Side-chain substitutions in a minibinder against NAC domain-containing protein 68

The site on this Fagales protein poses a problem of mixed chemistry. Its strands and loops set isoleucine and leucine among asparagines, charged side chains and exposed backbone, so a binder must cover hydrophobic patches while satisfying the polar groups beside them. All structures and binding outcomes described here come from computation, not from experiment.

Target sequence: MQPAVPRGYRFRPTAEELITHYLLKKVRGEELPWGGIHECDLYGEKNPWKICEAYDHDEDKFYFFTNLKKLKTQNRIARSAGCGTWQGNNIGDNIYDKSGKHVIGLNKLFSFKVKDGSRMEKSGWIMHEFSLAGVSLVGEREKSNKLVLCVLQRRGSEFRYQ

Starting binder, 90 residues: DDEREFNRAVGELGIDPNSEDPRAQFKRLIEELIRRGISLDEIARLIKSRLEVIAEQDDGDAAEALRIALEVLKDPAMQERLEALRARRQ

Predicted structure:
Amino acid sequence: MQPAVPRGYRFRPTAEELITHYLLKKVRGEELPWGGIHECDLYGEKNPWKICEAYDHDEDKFYFFTNLKKLKTQNRIARSAGCGTWQGNNIGDNIYDKSGKHVIGLNKLFSFKVKDGSRMEKSGWIMHEFSLAGVSLVGEREKSNKLVLCVLQRRGSEFRYQ
Amino acid sequence: DDEREFNRAVGELGIDPNSEDPRAQFKRLIEELIRRGISLDEIARLIKSRLEVIAEQDDGDAAEALRIALEVLKDPAMQERLEALRARRQ
Repeated sequence: MQPAVPRGYRFRPTAEELITHYLLKKVRGEELPWGGIHECDLYGEKNPWKICEAYDHDEDKFYFFTNLKKLKTQNRIARSAGCGTWQGNNIGDNIYDKSGKHVIGLNKLFSFKVKDGSRMEKSGWIMHEFSLAGVSLVGEREKSNKLVLCVLQRRGSEFRYQ
Repeated sequence: DDEREFNRAVGELGIDPNSEDPRAQFKRLIEELIRRGISLDEIARLIKSRLEVIAEQDDGDAAEALRIALEVLKDPAMQERLEALRARRQ
């Protein structure tokens, strides 16, 4: 277990570390190295800015565990939230172990789009959705298939409005 | 490096498995990857690798998208076009 991040240091895990030291341990019910990754329903009734409001004082990135919501039809994964939807590339990037030989996870990138009448508008929020892959988890397959670790970021859209 | 360019192209082109014409999207993606210097064999390998991972995760939309991409790659008329495109790239 790691202590709280000292003043002047930032939590900057790699994708491999997010998979192996956080997501995998969370699925296995093991103690996490750091307690700054919160459980939250990211695919629910709140917009990302409302969710992040409770945690943001000086941070650019927000880390959450959430569960994917699979729709019954066509095995679709629902990524709506609040007044918008997370849209993007659901094929993702492979995340490899330290040897570079074995896939251990995926990193999918989404942008939050908000309804404005009949159109979808950019919100300036992006999300990396990390999921496990290539890991055999006896007795925990359903949890392994649903639990993801998400990193939300607000790009500098506020002061770049033109 | 080839995988990094593959990932960038997929992201930049905004591939959406729910689009009305997913085959056209994959034709554009594959043509762009050829222009970036990635071989047809490597493109096929990368797509197959992703399909294996996504099938394990039971992501039906993503799996269908990758199967369509493989169909586009295997089309003989498309392969002929891609080889011509690759030859003119230099």

Mutations always refer to the binder. Each mutant is built on and compared with the reference, the best design up to that point, which is initially the starting binder.

Q57N shortens a helix 3 glutamine that lies against target L106 and hydrogen bonds to target S131 and the L132 backbone. The mutation is expected to hurt. No reliable binding arrangement emerges, so new contacts cannot be assigned. Asparagine keeps the amide but has one methylene fewer, and probably cannot reach the same partners.

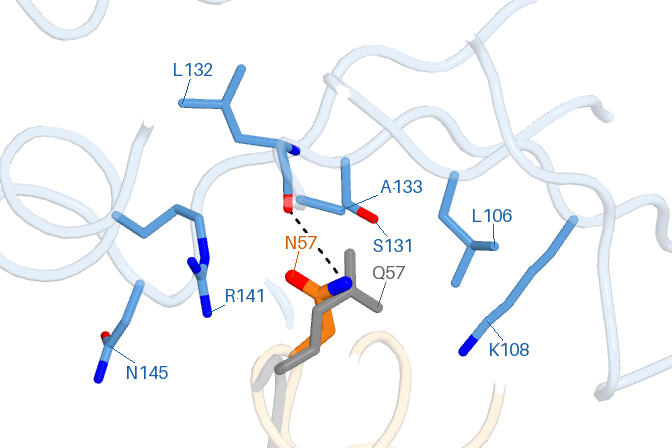
Q57N near target L106, S131 and L132, with the old side chain gray, the new one orange and target residues blue. The close-ups each come from a single predicted structure, whose polar contacts are dashed; the discussion ignores those that don't recur across predictions.

D58N neutralizes a loop aspartate that forms a salt bridge with target K70 and a hydrogen bond with target N75. This mutant comes out behind in the prediction, and its placement is uncertain. The two side chains have nearly the same shape, which points to the lost charge as the likely cause.

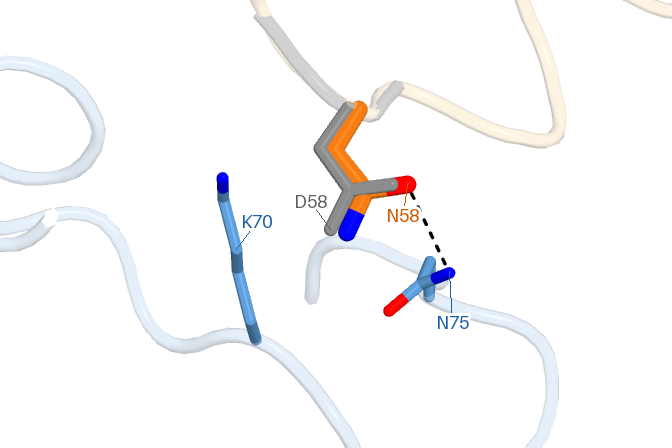
D58N with target K70 and N75.

E3Y+N7K alters helix 1, where E3 rests against and hydrogen bonds to target Y96, and N7 does the same with target D93. Computed binding goes down. Although lysine could in principle pair with D93, the mutant finds no dependable position on the target, and neither mutation can be blamed separately.

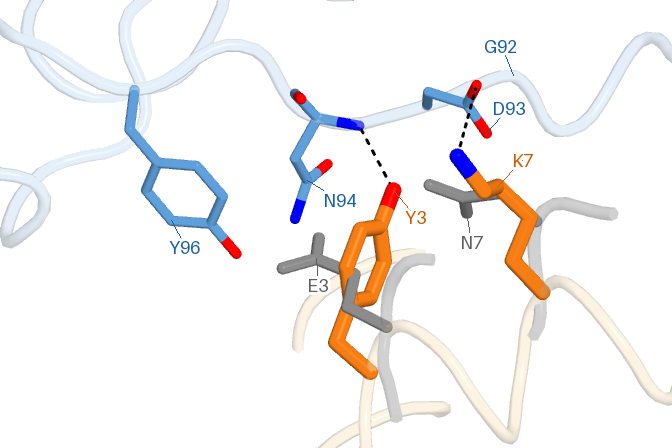
E3Y+N7K beside target D93, N94 and Y96.

V10S+I54H replaces a helix 1 valine touching target N89 and a helix 3 isoleucine that only grazes target N90, I91 and L106. The pair is predicted to stabilize the complex and becomes the reference. S10 hydrogen bonds to N89, while H54 sits against I91 and L106 and hydrogen bonds to the backbone of N90 and I91. Binder R50 loses its hydrogen bond to target N94. Both new residues plausibly satisfy polar groups that aliphatic side chains cannot, but their contributions are not separable.

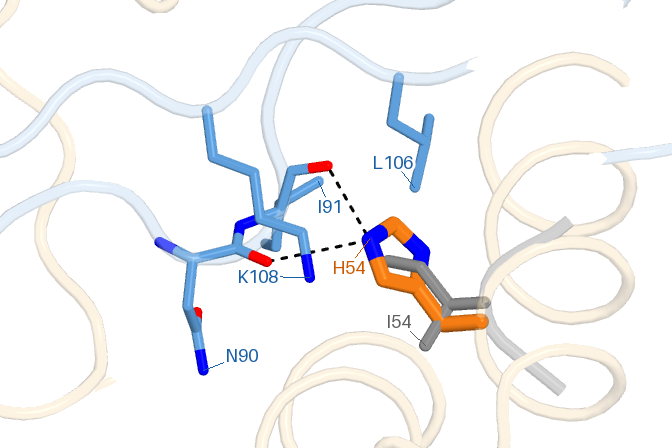
I54H among target N90, I91, L106 and K108.

E3Q removes the charge from a glutamate that now hydrogen bonds to target N94 and Y96 and lies against the latter. The prediction puts this mutant behind. Its binding geometry is unresolved. A carboxylate is a stronger hydrogen bond acceptor than an amide, which may matter even with these uncharged partners.

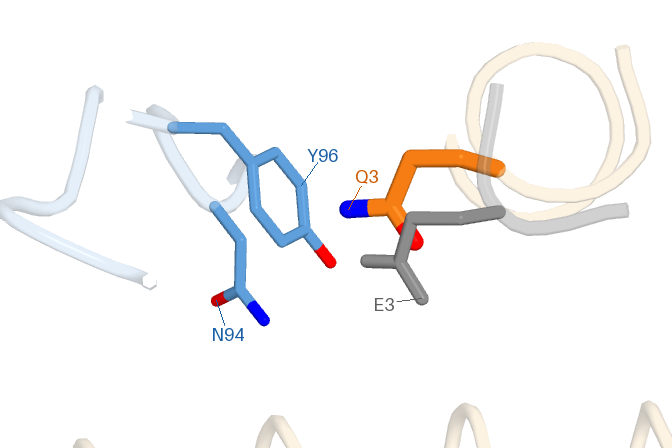
E3Q next to target N94 and Y96.

E3N+G60A changes the same glutamate together with a helix 4 glycine whose backbone hydrogen bonds to that of target N75. The combination is expected to hurt. N3 touches N94 and Y96 and bonds to the N94 backbone, but the hydrogen bond to Y96 is gone. A60 keeps the backbone bond and adds contact with N75, and binder I15 meets target I91. Loss of the carboxylate would fit all the position 3 mutants, although G60A may contribute here.

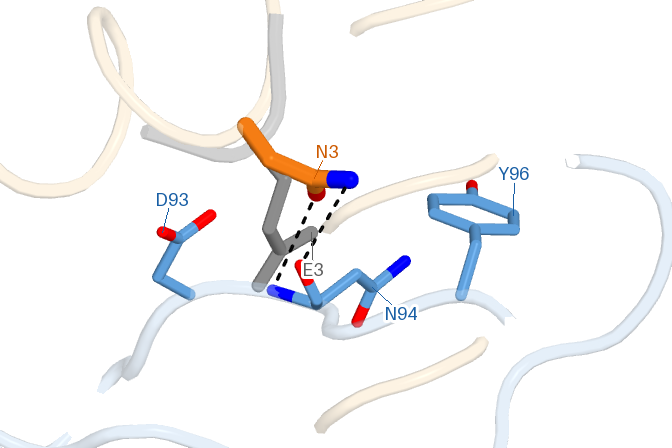
E3N near target D93, N94 and Y96, with the old binder laid onto the new pose.

G11N+N18E affects a helix 1 glycine with no steady target contact and a loop asparagine that just brushes target N90. Computed binding goes up sharply, and this mutant is the new reference. N11 touches and hydrogen bonds to target N89, E18 lies against target R76, and the backbone of binder E56 gains a hydrogen bond to target R141. Two little-used positions thus join the interface, one pairing amide with amide and the other bringing an acid to an arginine. Either or both could explain the gain.

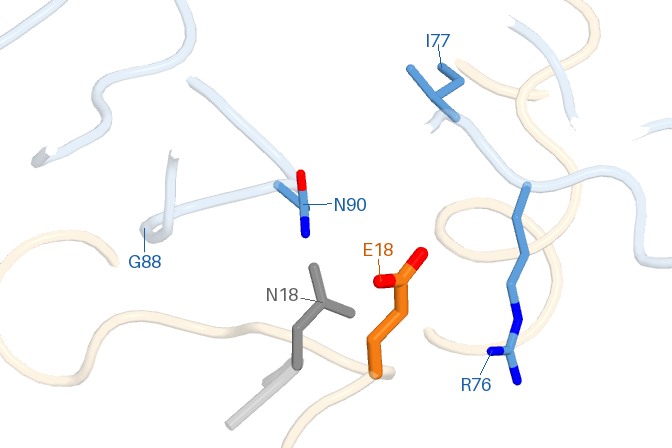
N18E with target R76, I77, G88 and N90.

I15A+Q57E changes a loop isoleucine that touches target I91 and shares a backbone hydrogen bond with target N90. It also puts a charge on Q57, which bonds to target S131 and the L132 backbone and, through its own backbone, to target K70. The mutant falls far behind in the prediction. The binder shifts, leaving A15 only glancingly near target L109, S111 and K113. E57 touches target A133 and forms a salt bridge with target R141, but binder N11 and S49 lose their hydrogen bonds to target N89 and N94. Glutamate cannot donate a hydrogen bond as glutamine does and alanine covers less surface, so either could drive the shift.

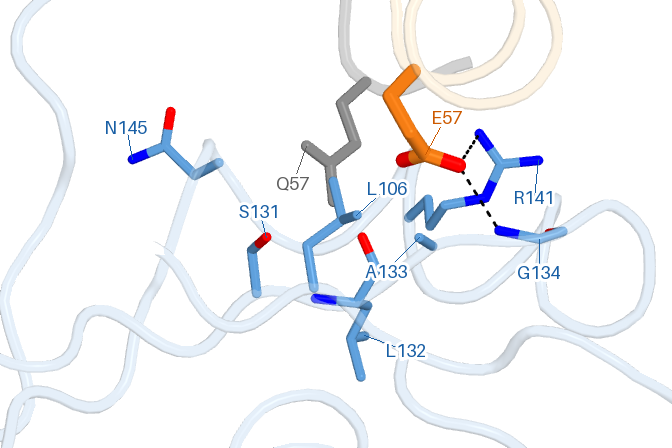
Q57E near target S131, L132, A133 and R141.

N7S shrinks an asparagine that, in this reference, simply rests against target D93. The change is predicted to destabilize the complex. S7 gains a hydrogen bond to D93, and binder D58 and G60 gain bonds to target N145 and N75. However, binder F6, N11 and R50 no longer press against target I91, N89 and N94, respectively. The added hydrogen bonds apparently do not repay the looser fit.

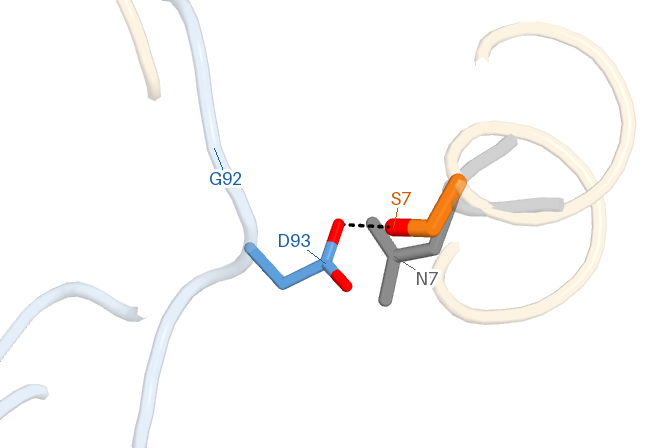
N7S beside target G92 and D93.

S10R+N11V replaces neighbouring helix 1 residues that both hydrogen bond to target N89. Computed binding drops steeply. R10 forms a salt bridge with target D93 and bonds to the target G92 backbone, while V11 has no steady partner. The binder moves, bringing its P17 and E18 to target L109, F110 and S111. A new salt bridge seems a poor exchange for the hydrogen bonds to N89.

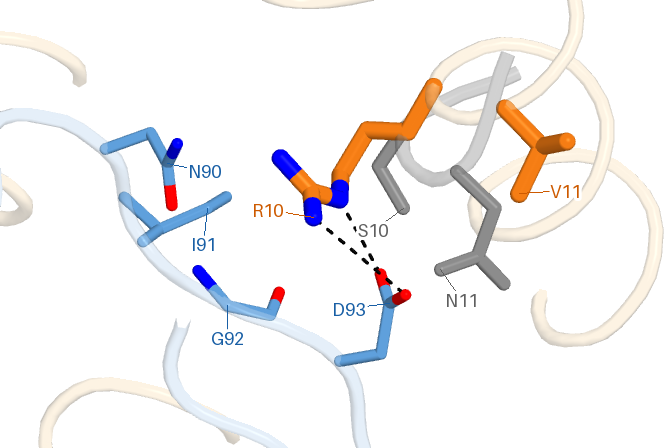
S10R+N11V near target N90, I91, G92 and D93, with the old binder laid onto the new pose.

A69G removes a methyl group from a helix 4 position with no steady target contact. The mutant comes out far ahead in the prediction and takes over as the reference. G69 does not engage the target either, but binder N11 gains a hydrogen bond to target D93 and contact with target L109, and binder D16 bonds to the target G88 backbone. Local contacts do not explain this result. Glycine usually weakens a helix, though here it may let the binder settle differently.

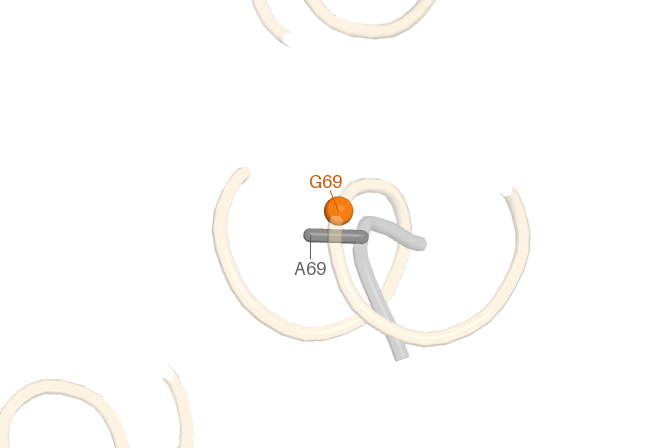
A69G, with no target residue close enough to be drawn.

D16K+L66W reverses the charge of the loop aspartate bonded to the target G88 backbone and enlarges a helix 4 leucine that touches target I91. The pair is expected to hurt badly. The model cannot place this binder with any certainty. Lysine cannot accept a hydrogen bond as aspartate can, and tryptophan may crowd I91, so both are suspects.

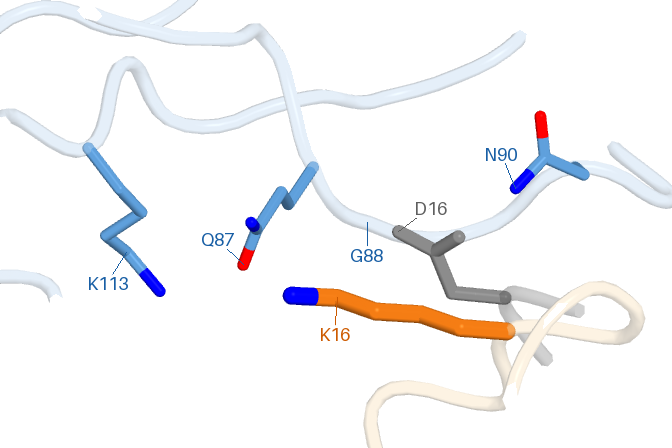
D16K near target Q87, G88, N90 and K113, with the mutant laid onto the earlier design's pose.

D61S replaces a helix 4 aspartate lying against target R76. Computed binding is essentially unchanged, and the reference stays. S61 still touches R76 and adds a backbone hydrogen bond with target N75. The charge appears dispensable, perhaps because binder E18 already forms a salt bridge with R76.

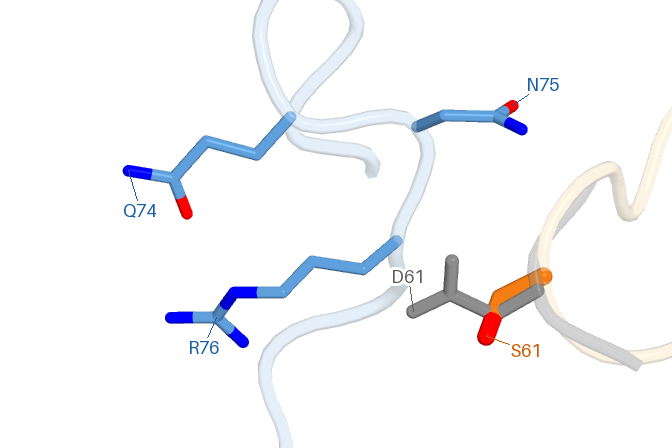
D61S with target Q74, N75 and R76.

N7A+G60K changes the asparagine against target D93 and the glycine that now only skims target N75. This mutant comes out behind in the prediction. A7 still touches D93, K60 lies against N75, and binder R50 gains a salt bridge with D93. Elsewhere, the hydrogen bonds from binder D16 to target G88 and from binder E56 to target R141 disappear. Those losses may outweigh the gains, but cannot be traced to one mutation.

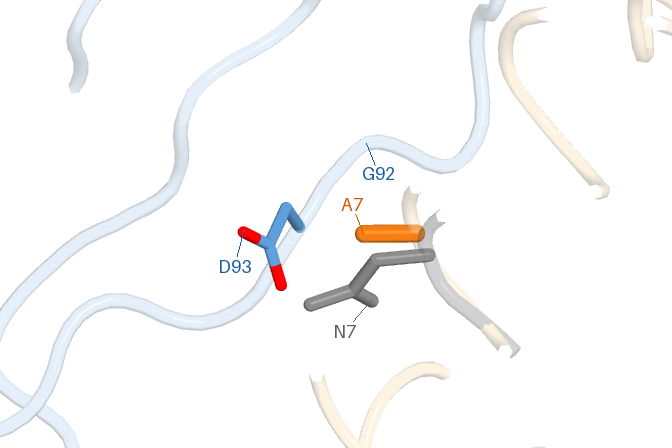
N7A beside target G92 and D93.

F26L+D59E alters a helix 2 phenylalanine touching target I91 and a loop aspartate that touches target I77 and forms a salt bridge with target K108. These conservative mutations are predicted to destabilize the complex strongly. L26 loses steady contact with the target, and E59 keeps the salt bridge but leaves I77. Binder N11, D16 and H54 also lose contacts with target D93, G88 and L106, respectively. Side-chain size probably matters at one or both positions, even when chemical class is preserved.

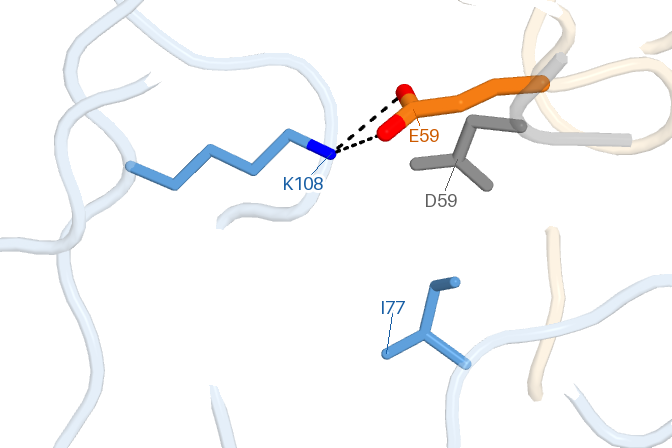
D59E with target I77 and K108.

The best design overall carries V10S+G11N+N18E+I54H+A69G. It comes out far ahead of the starting binder in the prediction, with a confidently modelled interface.

Final binder: DDEREFNRASNELGIDPESEDPRAQFKRLIEELIRRGISLDEIARLIKSRLEVHAEQDDGDAAEALRIGLEVLKDPAMQERLEALRARRQ

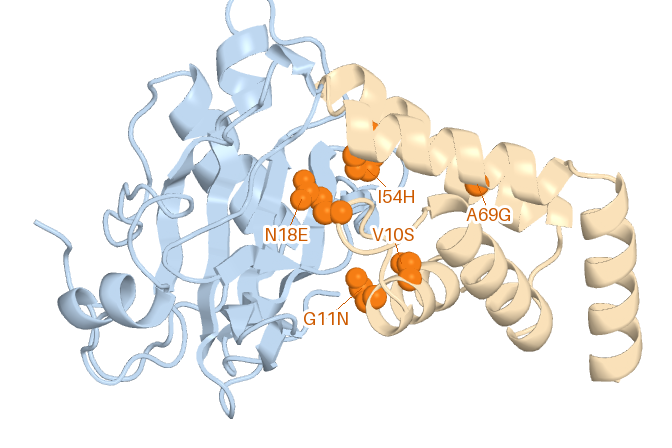
The final complex, with the target pale blue, the binder pale orange and side chains that differ from the start as orange spheres.

The predictions favor a binder that surrounds target I91 with hydrophobic side chains (F6, I15, F26 and L66) and meets the neighbouring loop with hydrogen bonding groups. Binder S10 and N11 serve target N89, D16 reaches the G88 backbone, and H54 combines polar bonds with contact against I91 and L106. Acids at binder positions 18 and 59 complement target R76 and K108. Most of these assignments rest on paired mutations, whereas single mutants support glutamate at 3, asparagine at 7, glutamine at 57 and, indirectly acting, glycine at 69. Aspartate at 58 is favored in the starting binder, though it makes no steady contact in the final model, and position 61 tolerates serine.

The predictions disfavor neutralizing binder E3 or D58, shortening N7 or Q57, and combinations that uncover target I91 or abandon target N89. A new salt bridge is not enough when it comes at the cost of the existing hydrogen bonds and close fit.